Antibody variants against the archaeal protein GACE_1992

The target is the UPF0147 protein GACE_1992: MNEVLETLDRIIHDDSVPRNVRKTAGEIKEDLLAGGDISLKAASAISILEDLSADPNLPMHVRTMIWNLVSNLERLTVQ

The starting antibody Fv, numbered sequentially along each chain, is: VH: QITLKESGPTLVKPTQTLTLTCTFSGFSLNTAVVIVSWIRQPPGKALEWLALILRNGNTFNNPSLKSRLTVTKDTSKNQVVLTMTNMDPVDTATYYCARTYGIPAFDYWGQGTLVTVSS VL: DIQMTQSPSSLSTSVGDRVTITCRASQGISYSLAWYQQKPGKAPKLLIYEASTLQSGVASRFSGSGSGTDFTFTISSLQPEDVATYFCQQGWGDPLTFGQGTKLEIK

Computed backbone of the complex, before any changes:
């Protein structure tokens, strides 16, 4: 959990990241902090982020940050 | 130990299709953070990034090569395959496969394979 | 495409000297820049990523700095084994692009 939140904060506060990506990262962070089924929330976040990373207009730098975040979220989906 | 190795023909004729295989070990493509790319270097010239493939099978290709490139993978064999159509002598280069891990820089490279396109 | 312009194109200097190579991007790339070393007949070796972060196992005499469009690579004290070609690579845009390289030789 802490590593996921740190990675989300890195994205949210990086001015080189497009606004829509920063906003999505913020929404994911709030969703995870709201409690509930963390494994299900992480799986939902992964789906959103993988779709976002497919946008051909995103900088490659941003895509690699998203892929790193997805990898960290996968640890939260383990039963 | 992490390794990548390119294999395939070293000589092709103009208009033929090139198929190269990258076989890797010491890591898997089962995580989003690990990305394998194809990169080439014409003799004496700059490196040129060609394409990458994601864990889900989606690809990003260099726009300058448009639809000439197809990248596929076989995760059970630890292989990534490049197919490049309509080869021309200007495509003569050393072809590398290389990986990124969470950053847009290539931390491990194959040894490369020289592909010569000649009549 | 983002063009990466390196200077100088070649450099000949002495063991122990400080070496400086520059790389300029045709547009802002923030900190998304890597430096590679390539010896003849070999694949590139990653030295520095994210402009200034030293790759694990790379000697501390190598360093990088810069952001935006202007980047600098430095070897603080040239060693005989550092004879190679050095490239920058931007990781910001699609496609990823590389500088033409700087050949480094010892006098």
């Amino acid at each position: 959990m802490n590593e996921v939140l740190e990675t989300l904060d890195r994205i949210i506060h990086d001015d080189s990241v497009p606004r829509n990506v920063r906003k999505t990262a913020g929404e994911i962070k709030e969703d995870l902090l709201a409690g509930g089924d963390i494994s299900l929330k992480a799986a939902s976040a992964i789906s959103i982020l993988e779709d976002l990373s497919a946008d051909p207009n995103l900088p490659m730098h941003v895509r690699t940050m998203i892929w790193n975040l997805v990898s960290n979220l996968e640890r939260l989906t383990v039963q | 130990q992490i390794t990548l190795k390119e294999s395939g023909p070293t000589l092709v004729k103009p208009t033929q299709t090139l198929t190269l295989t990258c076989t890797f070990s010491g890591f898997s493509l089962n995580t989003a953070v690990v990305i394998v790319s194809w990169i080439r270097q014409p003799p004496g010239k700059a490196l040129e990034w060609l394409a990458l493939i994601l864990r889900n099978g989606n690809t990003f290709n260099n726009p300058s090569l448009k639809s000439r490139l197809t990248v596929t993978k076989d995760t059970s064999k630890n292989q990534v395959v490049l197919t490049m159509t309509n080869m021309d002598p200007v495509d003569t280069a050393t072809y590398y496969c290389a990986r990124t891990y969470g950053i847009p820089a290539f931390d491990y490279w194959g040894q490369g394979t020289l592909v010569t396109v000649s009549s | 495409d983002i063009q990466m312009t390196q200077s100088p194109s070649s450099l000949s200097t002495s063991v122990g000297d400080r070496v400086t190579i520059t790389c300029r991007a045709s547009q802002g790339i923030s900190y998304s820049l890597a430096w590679y070393q390539q010896k003849p007949g070999k694949a590139p070796k990653l030295l520095i990523y994210e402009a200034s972060t030293l790759q694990s196992g790379v000697a501390s005499r190598f360093s990088g700095s810069g952001s935006g469009t202007d980047f600098t690579f430095t070897i603080s004290s040239l060693q005989p084994e550092d004879v190679a070609t050095y490239f920058c690579q931007q990781g910001w845009g699609d496609p990823l692009t590389f500088g033409q390289g700087t050949k480094l030789e010892i006098k």

Every structure here is predicted, and every binding outcome is inferred from those models rather than measured.

1. The binder is altered by VH L54->T, and its predicted grip on the target tightens. This CDR-H2 position rests against target W67 with either side chain, so the contact does not need leucine's bulk. VH T31 also gains a hydrogen bond to target E74, perhaps because the smaller threonine lets the neighboring loops settle differently. This variant becomes the incumbent, the design on which further mutations are built.

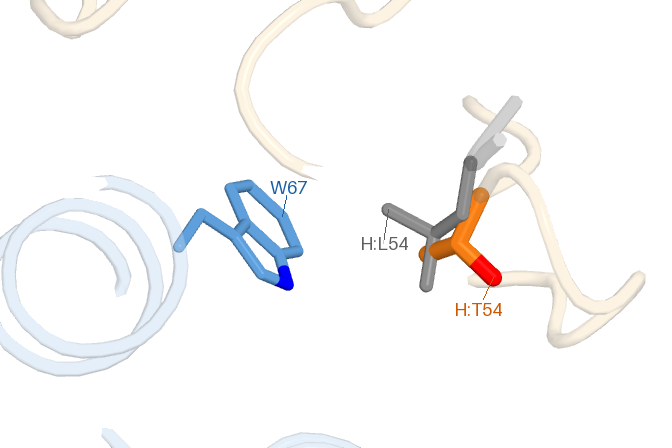
VH L54->T beside target W67, with the old side chain in gray, the new one in orange and the target in blue. Only one of the repeated predictions is pictured each time, with dashes for its possible hydrogen bonds; a bond that most other predictions lack is treated as absent in the text.

2. The VH P104->H variant is predicted to bind far less avidly than the incumbent. The CDR-H3 proline sits against target T64, whereas the histidine variant cannot be placed reliably on the target. Proline's compact, rigid ring may hold the loop in a shape that fits here, and it stays.

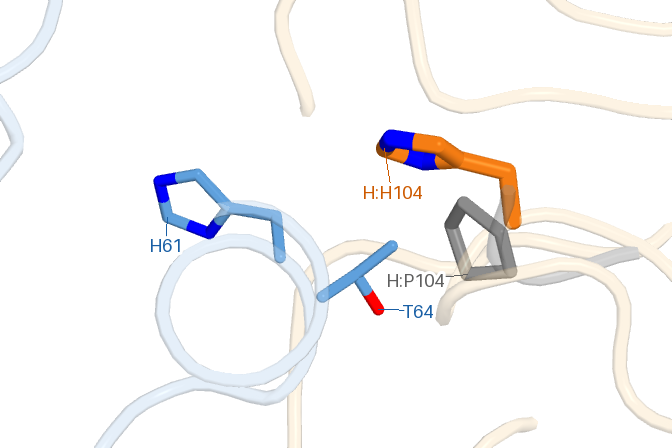
VH P104->H, overlaid on the earlier design's pose, with target H61 and T64.

3. After VH I103->T, the computed affinity is lower. Both side chains only graze target T64 from CDR-H3, so the contacts do not explain the drop. The incumbent keeps its isoleucine.

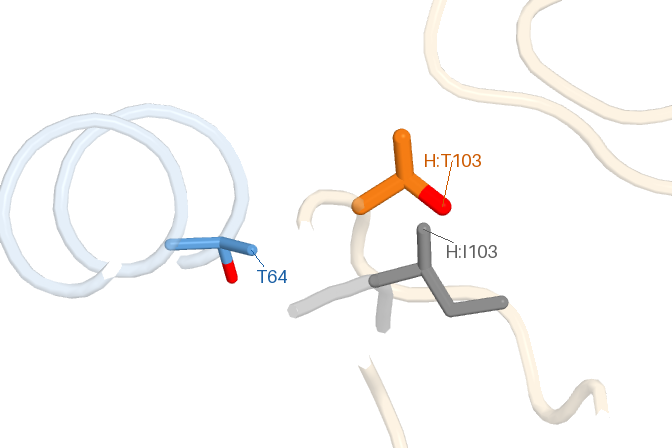
VH I103->T near target T64.

4. For the VH L52->R variant, we'd expect weaker binding than the incumbent's. The CDR-H2 leucine lies against target M60 and W67, a hydrophobic patch. Arginine still reaches W67, but it loses M60 and brings its positive charge close to target R63, while framework residue VH W49 also loses M60. Repulsion and poorer packing are the likely costs, and leucine stays.

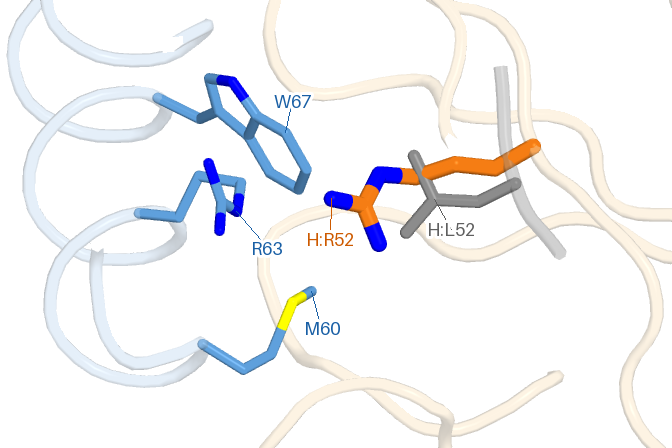
VH L52->R among target M60, R63 and W67.

5. Introducing VH G102->Y/VL D94->W greatly decreases the predicted affinity. In the incumbent, the CDR-H3 glycine skims target T64 and N68, and the CDR-L3 aspartate makes light contact with target P56, M60 and R63. The double mutant yields no dependable binding arrangement, and this variant alone cannot divide the blame. Neither mutation is kept.

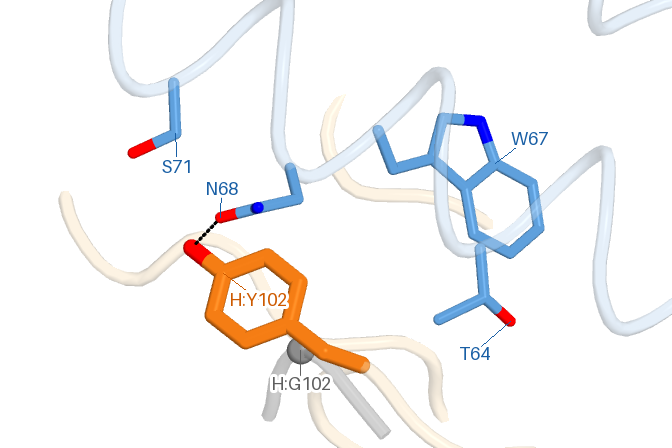
VH G102->Y in the double mutant, with target T64, W67, N68 and S71.

6. With VH G102->Y alone, the binder's modeled grip loosens sharply. Glycine's glancing contact with target T64 and N68 again gives way to an uncertain placement, possibly because an aromatic ring has no room so near the target helix. The tyrosine is thus enough to do the damage, which leaves the effect of VL D94->W unknown. Glycine stays.

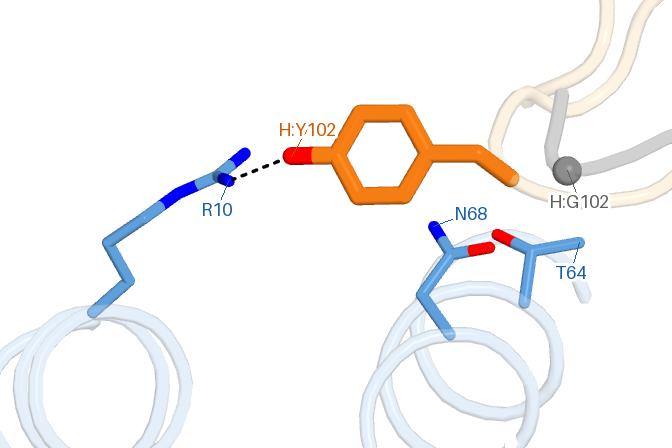
VH G102->Y on its own, with target R10, T64 and N68.

7. The VH F60->K variant is expected to bind much less avidly than the incumbent. The CDR-H2 phenylalanine leans on target A54 and R63, and with lysine the model finds no convincing fit. A flat ring can lie along an arginine side chain, whereas lysine probably offers less packing surface and an unwelcome like charge. The mutation is dropped.

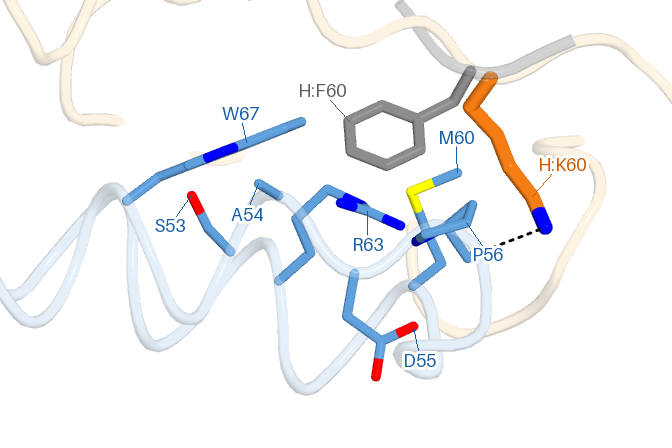
VH F60->K with nearby target residues, including A54, M60, R63 and W67.

8. After VH I35->Y/VL W92->Q, the predicted affinity is far lower. The CDR-H1 isoleucine contacts target W67, while the CDR-L3 tryptophan presses against target S16 and H61 and hydrogen-bonds through its backbone to target M60 and H61. The variant's pose is too uncertain to read. Crowding by tyrosine, loss of the tryptophan ring or both could be responsible, and neither mutation carries forward.

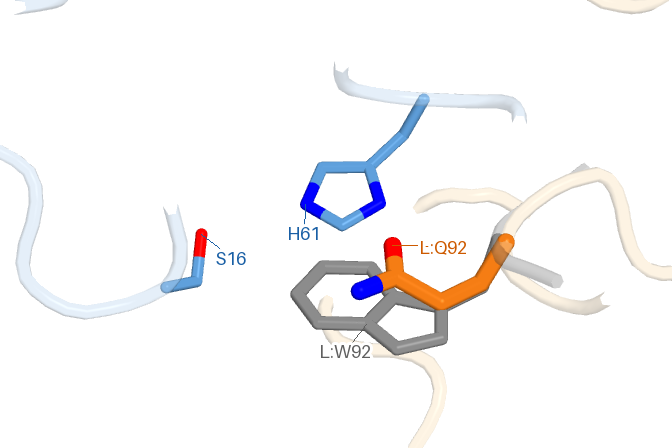
VL W92->Q, overlaid on the earlier design's pose, with target S16 and H61.

9. For VH L52->W, we'd expect binding on par with the incumbent's. Tryptophan keeps leucine's contacts with target M60 and W67 and adds target R63. However, VH W49 parts from target M60, and VH T31 loses its hydrogen bond to target E74, so gains and losses may cancel. The position seems to tolerate hydrophobic bulk better than positive charge, but the incumbent retains leucine.

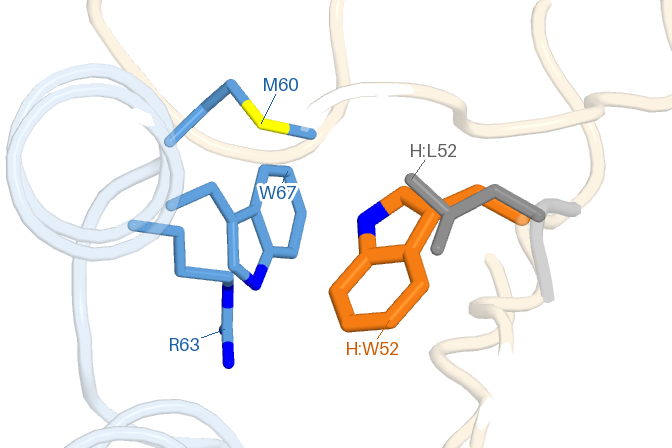
VH L52->W among target M60, R63 and W67.

10. Introducing VH N58->R decreases the computed affinity. The CDR-H2 asparagine brushes target A54, while arginine finds no lasting partner. Elsewhere, hydrogen bonds to target H61 shift from VL W92 to VL S32 and VL G91, and VH W49 loses touch with target M60. These mixed changes give no clear cause, and asparagine stays.

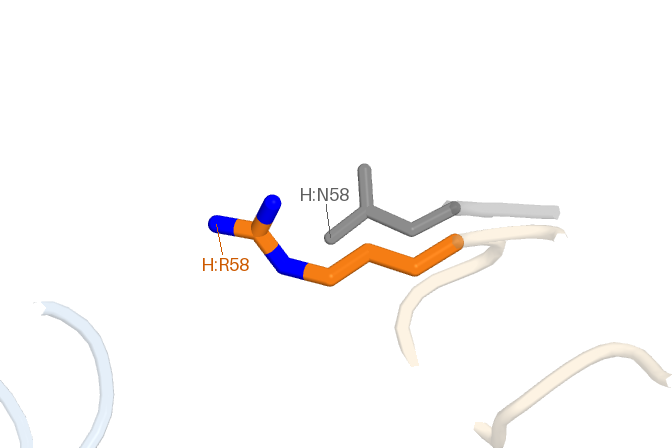
VH N58->R, with the old binder overlaid on the new pose and no target residue close enough to draw.

11. The binder is altered by VH A32->H, and its predicted grip loosens. The CDR-H1 alanine nestles against target W67 and V70. Histidine keeps both and adds hydrogen bonds to target E50 and E74, but among other shifts, VH T31 loses its bond to E74 and VH F60 leaves target A54. The new polar contacts may not repay the cost of shedding water and accommodating a ring. Alanine stays.

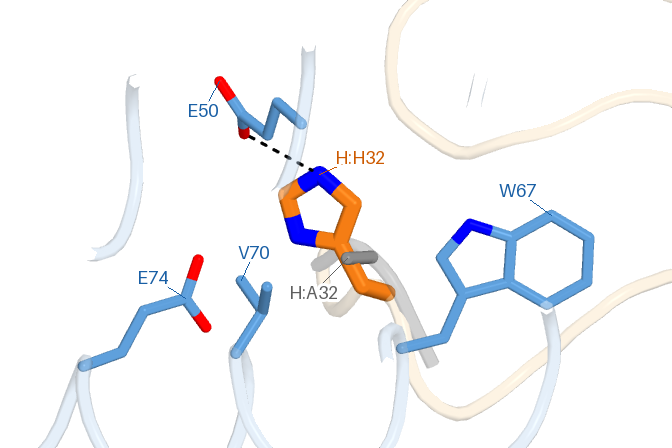
VH A32->H with target E50, W67, V70 and E74.

12. The VH I35->A/VH F60->W variant is predicted to bind more avidly than the incumbent. Alanine largely gives up isoleucine's contact with target W67. Tryptophan keeps phenylalanine's contact with target R63 and trades target A54 for M60 and W67. Farther off, VL Y31 gains hydrogen bonds to target D14 and H61. The larger ring may cover the hydrophobic patch better while alanine makes room, though neither mutation is tested alone. The pair becomes the new incumbent.

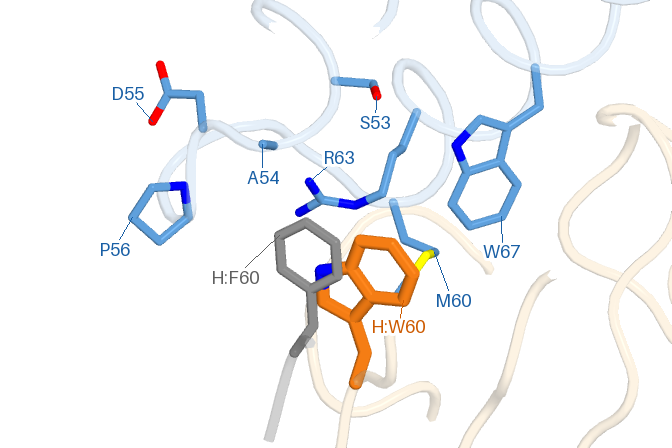
VH F60->W with nearby target residues, including A54, M60, R63 and W67.

13. After VL S32->Y, the modeled affinity is higher. The CDR-L1 serine both touches and hydrogen-bonds to target H61. Tyrosine gives up that bond but keeps the packing, plausibly offering the histidine a broader surface. Other contacts shift too: VH L52 regains target M60 and the VH G102 backbone bonds to target N68, while VL Y31 loses its bond to target D14. The tyrosine joins the incumbent.

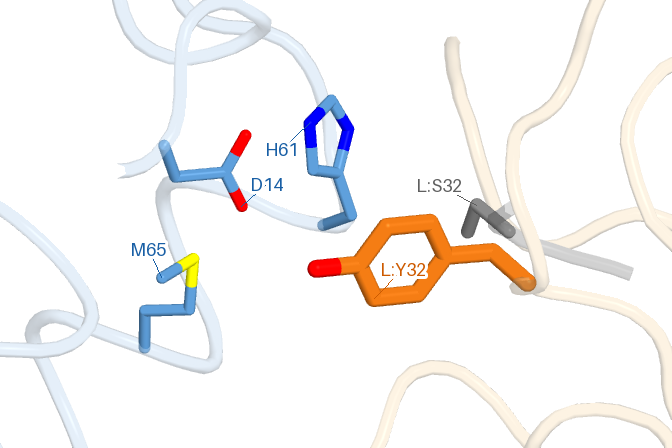
VL S32->Y with target D14, H61 and M65.

14. For the VL Y32->R variant, we'd expect weaker binding than the incumbent's. Arginine still lies against target H61 and adds a salt bridge to target D14, so the contacts alone do not account for the result. A salt bridge on a flexible side chain may be worth less here than an aromatic ring. Tyrosine stays.

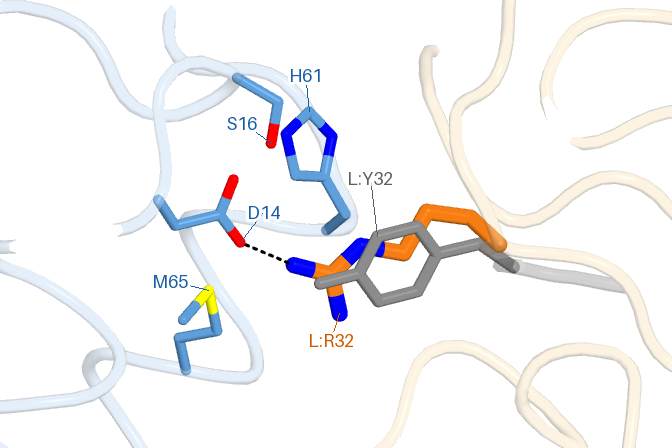
VL Y32->R with target D14, S16, H61 and M65.

15. Introducing VH R55->Q lowers the predicted affinity. The CDR-H2 arginine forms salt bridges with target E50 and E74, which the shorter, neutral glutamine scarcely reaches. VH A35 also loses target W67, and VH G102 its bond to target N68. This acidic patch appears to reward a positive charge, so arginine stays.

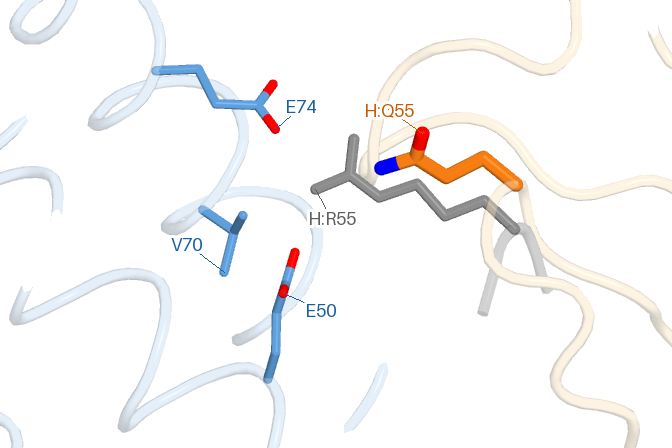
VH R55->Q with target E50, V70 and E74.

16. With VH V33->I/VL G91->A, the binder's computed grip loosens. In CDR-H1, isoleucine keeps valine's contact with target N68 and adds target S71. In CDR-L3, alanine loses glycine's backbone-to-backbone hydrogen bond with target H61 and only skirts that residue and target M60. That loss may outweigh new polar contacts from VL to target R10 and D14, but the mutations' effects cannot be separated. Both are dropped.

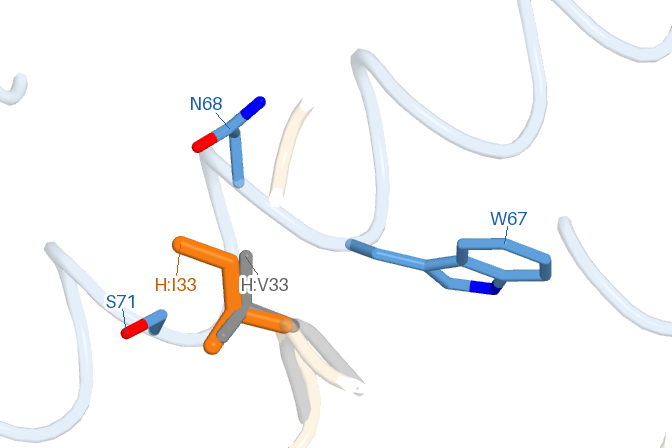
VH V33->I with target W67, N68 and S71.

17. The VH W60->Q variant is expected to bind far less avidly than the incumbent. Glutamine replaces tryptophan's packing against target R63 with hydrogen bonds to that residue and to the backbone of target P56. Together with the lysine result, this suggests that the position needs an aromatic face more than polar partners. Tryptophan stays.

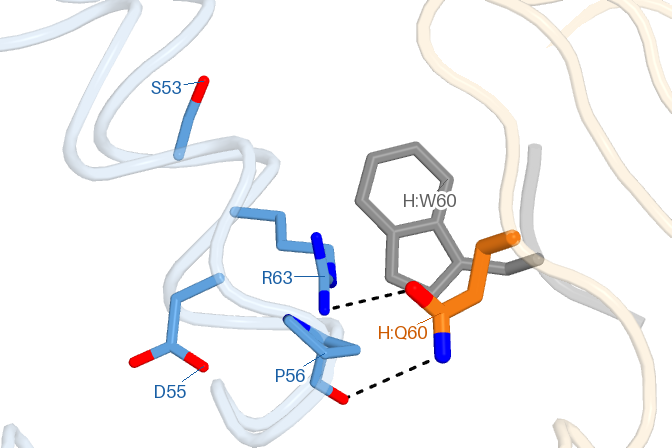
VH W60->Q with target S53, D55, P56 and R63.

The best design overall is variant 13, which carries VH I35->A/VH L54->T/VH F60->W/VL S32->Y. Its interface is modeled with confidence, and it is predicted to bind far better than the start.

Its sequence is: VH: QITLKESGPTLVKPTQTLTLTCTFSGFSLNTAVVAVSWIRQPPGKALEWLALITRNGNTWNNPSLKSRLTVTKDTSKNQVVLTMTNMDPVDTATYYCARTYGIPAFDYWGQGTLVTVSS VL: DIQMTQSPSSLSTSVGDRVTITCRASQGISYYLAWYQQKPGKAPKLLIYEASTLQSGVASRFSGSGSGTDFTFTISSLQPEDVATYFCQQGWGDPLTFGQGTKLEIK

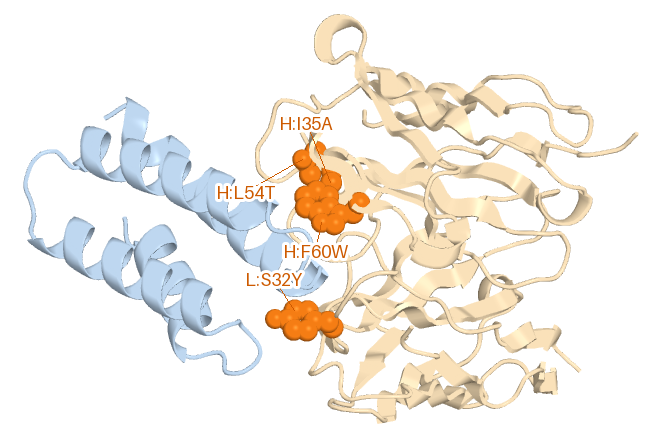
The whole final complex, with the target in pale blue, the binder in pale orange and the side chains that differ from the start as orange spheres.

Against this target, the predictions favor hydrophobic and aromatic cover for the helical stretch from M60 to W67. That means an aromatic ring at VH 60 against target R63, leucine or tryptophan at VH 52 over target M60 and W67, and tyrosine at VL 32 against target H61. Small residues suit the surroundings of target W67 and V70: alanine at VH 32, threonine at VH 54 and, when paired with VH W60, alanine at VH 35. In CDR-H3, the models prefer VH G102, I103 and P104 to the replacements tried. In the best design, VL G91 and W92 supply backbone hydrogen bonds around target H61, and VL L96 meets target M60.

Charge is favored at VH R55, facing target E50 and E74, and the final model also pairs VL D94 with target R63. The predictions argue against positive residues near target R63, polar replacements for the VH 60 ring, and bulky rings at VH 102 or 104. They also caution against trusting an added hydrogen bond or salt bridge, since several variants gain one and are still predicted to bind less well.